A nanobody for a helical patch on a death-on-curing toxin

A surface that mixes oily and polar side chains asks two things of a binder: cover the hydrocarbon, and offer new partners to any polar groups that lose their water. This mostly helical site on a type II toxin-antitoxin system death-on-curing family toxin from Gemmatimonadota poses that problem, with leucines and alanines beside glutamines, glutamate and arginines. All structures and binding effects described here are computed, and none is measured.

The target sequence is: MRAEPRWLTESTLLAIHAQQIERFGGAHGVLDQNVVLSALARPQQRWSYDESANLADFAAAYLVGFARSQGFNDGNKRTGLACALVFLALNGAALHVNGAELYAITMKVATNQAGDVEVAAYLRERLP

The starting binder, a 121-residue nanobody, is: QVQLVETGGGLVQPGGSLRLSCTASGFSISDDYIHWVRQAPGKGLEWLSGIYRGGGNIFYADSVKGRFTISRDNAKNTLYLQMNSLQPDDTAVYFCAKLDFLGEYSVRLYWGQGTQVTVSS

Computed backbone of the complex, before any changes:
């Protein structure tokens, strides 16, 4: 049996988002709470029905879910990226990854040039 | 090189108090965003409190508001968490954490080894 990953909580998400706004600017606040909570729940729901999914798939789900959504007033892309990285670190999957490359993939996600599969593949090649 | 070292954990009775310290090196806590985080058995990571650059913006999670107080001593480059009215549900490993966005190119999470807090009679 696979061990269940440690999932991000709402408090973790909101703290990450607040930091993005404080550091890089933009408007604080949640624009659509249902969108935010839905994106937050996506990886755990996938765990419950897809036994083949791994940490890379769950991290990708966080990144794509937030980066494509307008759940926050601002900072959706950076929050998605940060959530993916925090999730991996919490589950012992420290990445040695080029931050510029990961950010570039996030931008491709936002412009519909990449999705869950592409992000997960990128991460999987860099996970131990 | 960024390092964070948590100390001050231990065994305490319900209703008791404890103060945690986080000593930073490799950066100045006055110039950055530092958080207290905990991991309880069987629960996800809970972001408890953060103090942002300048010290004016302080975040507390609802679960600890009124009981926990974050503070810092810039001269000692040390972050503190004063925990009062502790209950068994506060039992966890406590970490201080720094999440860096260094412009467009670097995203790093730094955290220490953590310090165990156990609340039990």
């Amino acid at each position: 049996m696979r061990a269940e990953p440690r999932w991000l909580t709402e408090s973790t998400l909101l703290a990450i988002h607040a930091q993005q706004i404080e550091r890089f600017g933009g408007a604080h606040g949640v624009l659509d709470q249902n969108v935010v909570l839905s994106a937050l729940a996506r990886p755990q729901q996938r765990w419950s029905y897809d036994e083949s999914a791994n940490l890379a798939d769950f991290a990708a789900a966080y990144l794509v879910g937030f980066a494509r959504s307008q759940g926050f007033n601002d900072g959706n892309k950076r929050t998605g990226l940060a959530c993916a990285l925090v999730f991996l670190a919490l589950n012992g999957a420290a990445l040695h990854v080029n931050g510029a490359e990961l950010y570039a993939i996030t931008m491709k996600v936002a412009t519909n040039q990449a999705g869950d599969v592409e992000v997960a593949a990128y991460l999987r090649e860099r996970l131990p | 090189q960024v390092q964070l070292v948590e100390t001050g954990g231990g065994l305490v009775q319900p209703g008791g108090s404890l103060r945690l310290s986080c000593t930073a090196s490799g950066f100045s806590i006055s110039d950055d965003y530092i958080h207290w985080v905990r991991q309880a058995p069987g629960k996800g990571l809970e972001w408890l409190s953060g103090i942002y650059r300048g010290g004016g913006n302080i975040f507390y999670a609802d679960s600890v508001k009124g009981r926990f107080t974050i503070s810092r001593d810039n001269a000692k480059n040390t972050l503190y968490l004063q925990m009062n009215s502790l209950q068994p549900d506060d039992t966890a490993v406590y970490f201080c954490a720094k999440l860096d966005f260094l412009g467009e190119y670097s995203v790093r999470l730094y955290w220490g080894q953590g310090t165990q807090v156990t609340v039990s009679s």

Numbering is sequential along each chain and follows no antibody scheme. Each candidate is made from the best design so far, called the template, and compared with it.

What is the expected affinity change for F101R+E104Y? A decrease. In the binder's CDR3 loop, Phe101 rests against target Gln20, Phe24 and Ala82 and makes a backbone hydrogen bond with Arg23, while Glu104 grazes target Arg78. The candidate has no reliable pose, but adding a positive charge and removing a negative one near two target arginines may be unfavourable.

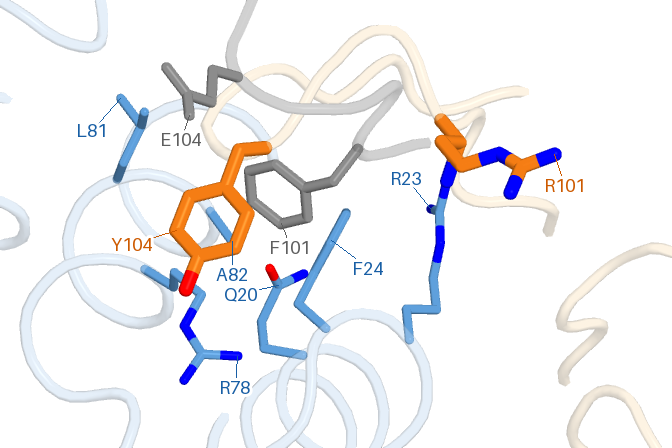
F101R+E104Y, with old side chains in gray, new ones in orange, and target residues including Arg23, Phe24 and Arg78 in blue. Each close-up shows one of several predicted models, with close polar atoms joined by dashes; the description keeps to bonds found in a majority of the models.

How does Y33R+L99N alter recognition of the target? Predicted recognition worsens sharply. Binder Tyr33, in CDR1, lies against target Gln19. Leu99, in CDR3, makes a backbone hydrogen bond with the same glutamine and touches target Val86. The new contacts cannot be assigned, though trading a ring and an aliphatic side chain for strongly polar ones plausibly spoils this packing.

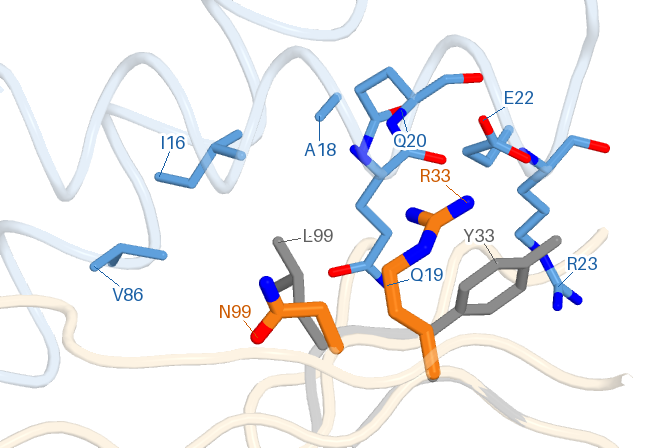
Y33R+L99N laid onto the template's pose, near target Gln19, Arg23 and Val86.

How does Y33W+F101I rate as a change to binding? Harmful, the prediction suggests. The ring beside target Gln19 grows, and the ring against target Phe24 becomes a branched side chain. Either could upset the fit, and without a trustworthy pose the cause stays open.

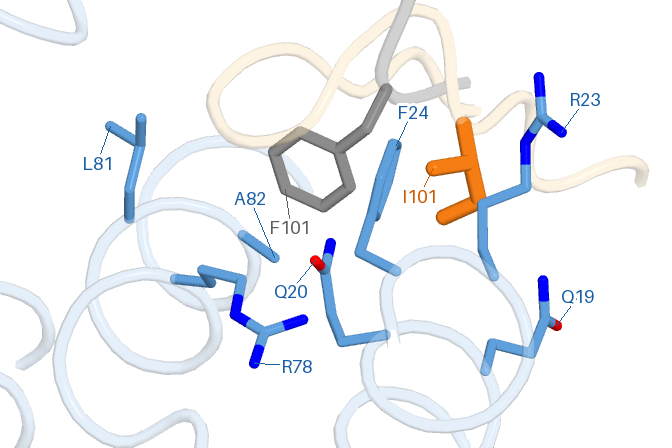
The F101I mutation among target Gln20, Phe24 and Ala82.

Should D32T+F101Y be considered a downgrade from the template? Yes, a predicted downgrade. Binder Asp32, in CDR1, only brushes target Arg23, but threonine removes a potentially helpful charge. Tyrosine at binder position 101 keeps the ring and adds a hydroxyl that needs room and a partner. Both explanations are tentative, since the candidate cannot be placed with confidence.

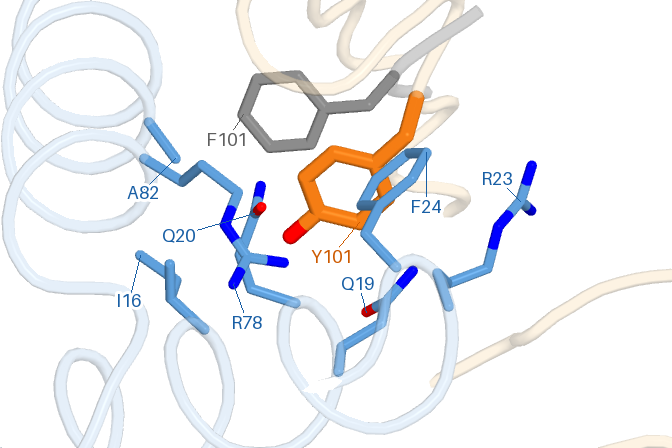
The F101Y mutation near target Ile16, Gln20, Phe24 and Ala82.

Is Y33S+H35L a gain-of-binding candidate? No, it is predicted to lose binding. Both CDR1 residues engage target Gln19 in the template, Tyr33 by packing and His35 by a hydrogen bond. No dependable pose emerges, but serine offers much less surface and a leucine side chain cannot make that bond, so the hold on Gln19 probably suffers.

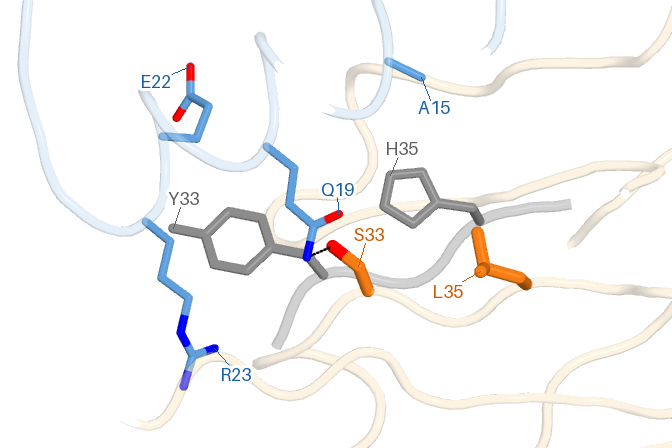
Y33S+H35L beside target Ala15, Gln19 and Glu22.

What does G103N do to complex formation? It is predicted to leave it about the same. Gly103, in CDR3, has no steady contact, and asparagine only just reaches target Phe24. Elsewhere, binder Asn57 gains contact with target Glu22 while binder Leu99 loses target Val86, changes that may offset each other. The template stays.

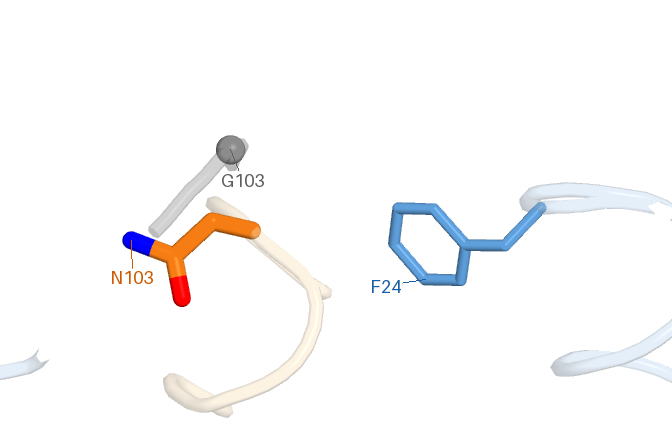
G103N near target Phe24, with the old binder laid onto the new pose.

What affinity change is expected for F101E? None to speak of. Glutamate gives up the ring's contacts with target Phe24 and Ala82, but it hydrogen-bonds to Gln20, lies along Gln19 and Arg23, and keeps the backbone bond with Arg23. Binder Asn57 also meets target Glu22. Polar contacts appear to compensate for the lost packing, so a ring is not the only option here. The mutation is not carried forward.

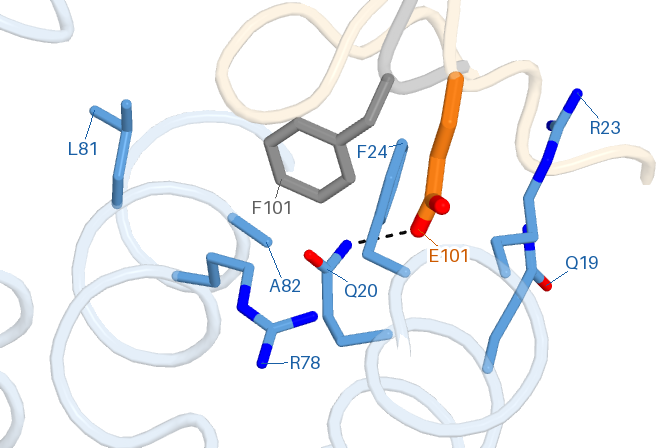
F101E among target Gln19, Gln20, Arg23 and Phe24.

How does I34M+G103N affect recognition? Predicted recognition improves, and this candidate becomes the template. Binder Asn103 again skims target Phe24, and binder Leu99 again loses target Val86. Neither isoleucine nor methionine at CDR1 position 34 touches the target steadily. Since G103N alone is neutral, Met34 seems to make the difference, by itself or together with Asn103. The contacts do not explain why.

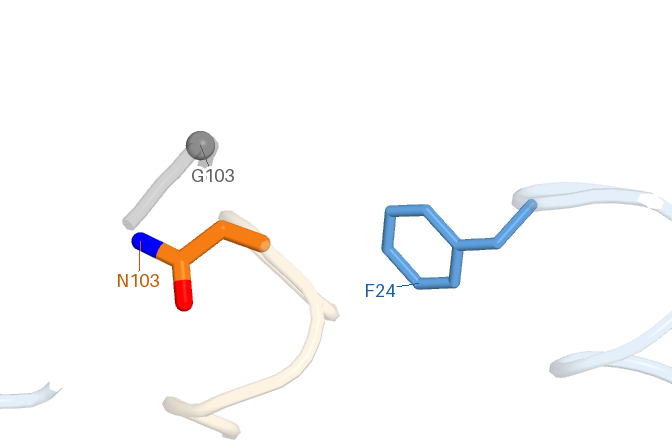
The G103N mutation beside target Phe24, with the old binder laid onto the new pose.

How should Y105H+L109R be rated for binding? Very harmful, according to the prediction. In the template's CDR3, Tyr105 lies against target Gly99 and Tyr103, and Leu109 against target Leu90. The candidate's placement is uncertain, but a smaller, more polar ring and a charge beside a leucine both seem ill suited to these contacts.

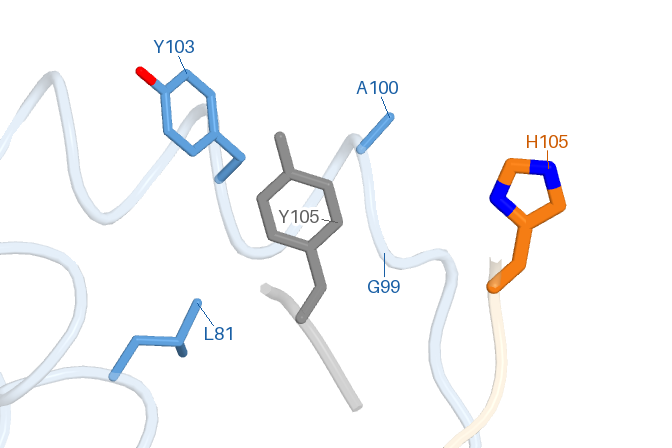
The Y105H mutation laid onto the template's pose, near target Gly99 and Tyr103.

Is Y33P+F59I a step down from the template? Yes, a large predicted one. Binder Tyr33 now covers target Gln19 and Glu22, while Phe59, in CDR2, lightly touches target Ser11, Leu14 and Ala15. Both aromatic rings go, and proline may also distort the CDR1 backbone. No reliable pose is available, and neither mutation can be blamed alone.

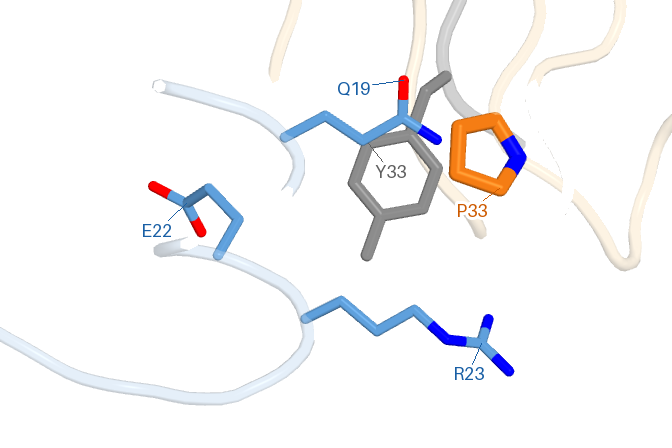
The Y33P mutation beside target Gln19, Glu22 and Arg23.

Does Y105L count as a gain of binding? No, it loses binding in the model. Leucine still reaches target Gly99 and Tyr103, but binder Phe101 loses contact with target Phe24. The broad tyrosine side chain may fit this spot better and help position the rest of CDR3.

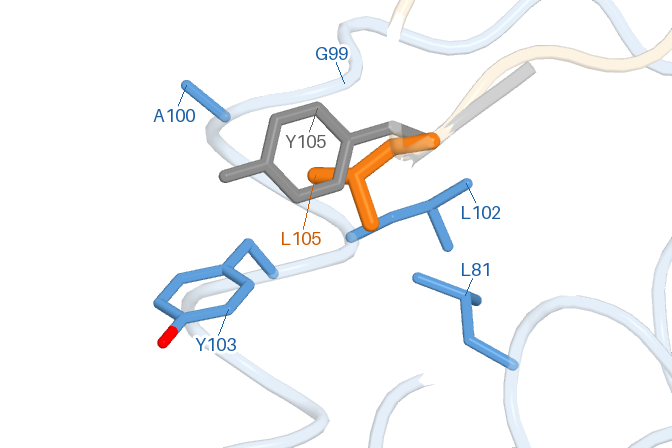
Y105L near target Gly99, Leu102 and Tyr103.

What is the effect of F101H+E104Y on complex formation? It is predicted to be disfavoured. Binder His101 hydrogen-bonds to target Gln19 and touches Arg23 and Phe24, but lacks the Gln20 and Ala82 contacts and the backbone bond with Arg23. Binder Tyr104 keeps the packing against target Phe24 and Arg78, yet loses the salt bridge that Glu104 makes with Arg78 in this template. Binder Val107 gains target Ala82, while binder Trp47 loses its packing against target Ser11. The missing charge pair is a plausible part of the cost.

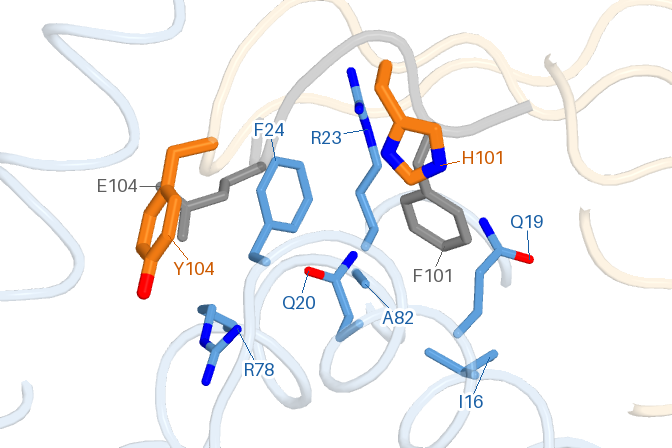
F101H+E104Y among target Gln19, Arg23, Phe24 and Arg78.

What is the expected affinity change for L109H? A large decrease. Binder Leu109 meets target Leu90, hydrocarbon against hydrocarbon, and with histidine there the complex has no convincing pose. This single mutation suggests that a polar ring is a poor substitute, consistent with the earlier candidate carrying arginine here.

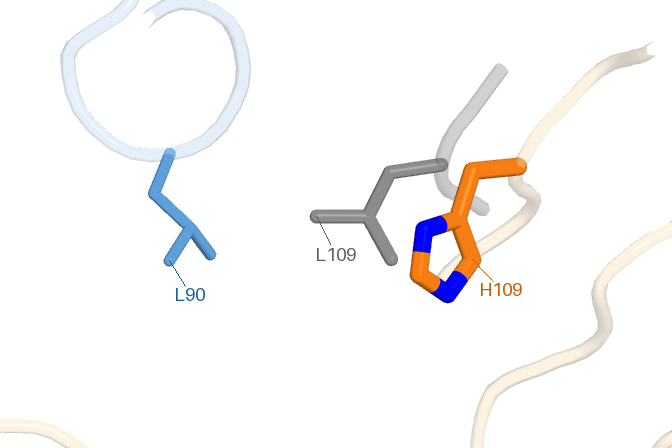
L109H laid onto the template's pose, beside target Leu90.

How does F101L+Y105F change recognition? It worsens in the prediction. Binder Leu101 keeps only target Gln19, dropping Gln20, Phe24, Ala82 and the backbone bond with Arg23. Binder Phe105 loses target Tyr103 and scarcely reaches Gly99. Both mutations look conservative, yet together they thin out the CDR3 contacts, which probably explains the result.

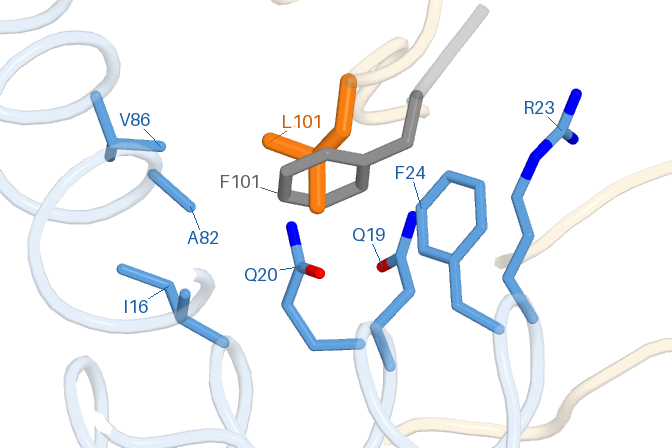
The F101L mutation near target Gln19, Phe24 and Ala82.

How does Y52K+I58L rate as a change to binding? Beneficial, the prediction suggests, and it becomes the template. In CDR2, Tyr52 touches target Ala18 and Glu22, whereas lysine lies along Glu22 and forms a salt bridge with it. Binder Ile58 has no steady contact, but leucine settles against target Ala18, Gln19 and Glu22. The charge pair and the added packing could each contribute.

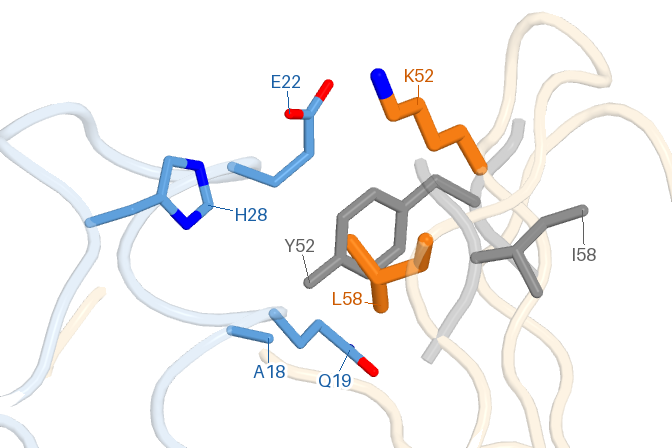
Y52K+I58L beside target Ala18, Gln19 and Glu22.

Should L102P be considered a downgrade? No, it is a predicted upgrade, and it is kept. Binder Leu102, in CDR3, makes only glancing contact with target Arg23. With proline, this position makes a backbone hydrogen bond to that arginine. Proline's ring restricts the backbone, so it may hold the loop in a shape that suits the bond.

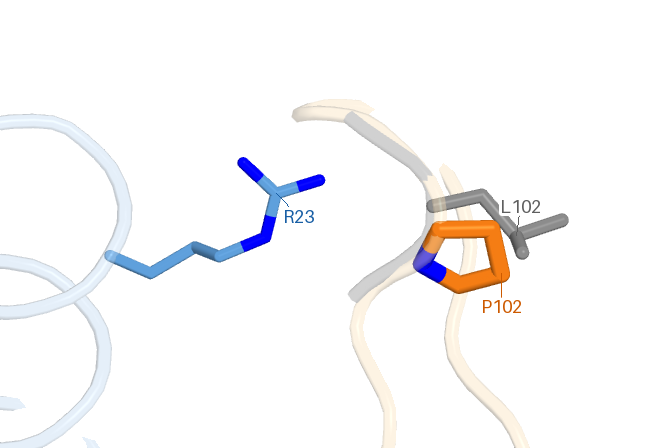
L102P beside target Arg23.

The best design overall carries I34M+Y52K+I58L+L102P+G103N. It is predicted to bind far better than the starting nanobody, with a confidently modelled interface.

Its sequence is: QVQLVETGGGLVQPGGSLRLSCTASGFSISDDYMHWVRQAPGKGLEWLSGIKRGGGNLFYADSVKGRFTISRDNAKNTLYLQMNSLQPDDTAVYFCAKLDFPNEYSVRLYWGQGTQVTVSS

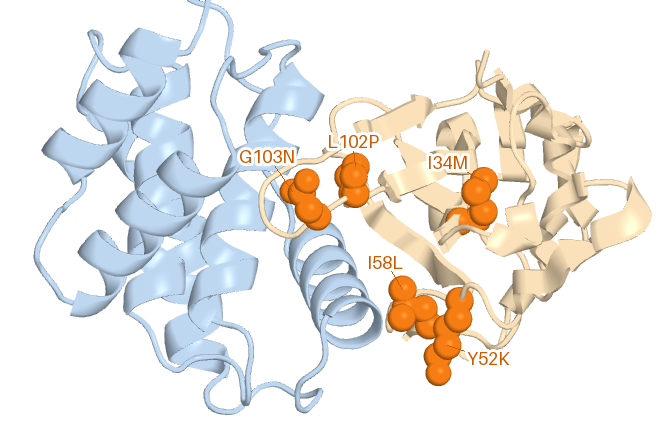
The whole final complex, with the target in pale blue, the binder in pale orange, and side chains that differ from the start as orange spheres.

The predictions favour a binder that surrounds target Gln19 with a ring at Tyr33, a hydrogen-bonding side chain at His35 and a backbone bond from Leu99. On the same target helix they favour binder Lys52 paired with target Glu22, together with aliphatic packing from binder Leu58. In CDR3, the favoured arrangement has Pro102 at target Arg23, acidic Glu104 at target Arg78, and Tyr105 against target Gly99 and Tyr103. Binder position 101 suits phenylalanine against target Phe24 and Ala82, although glutamate does about as well in the starting design. Binder Met34, alongside Asn103, helps without steadily touching the target.

At the oily patch, the predictions favour nonpolar cover, above all binder Leu109 on target Leu90. Binder Trp111 shares that leucine and Val107 covers target Leu85, though neither is varied here. The changes to avoid, on these predictions, are polar or charged residues at binder position 109, a smaller side chain at 105, and combinations that replace Tyr33 or remove the negative charge facing target Arg78.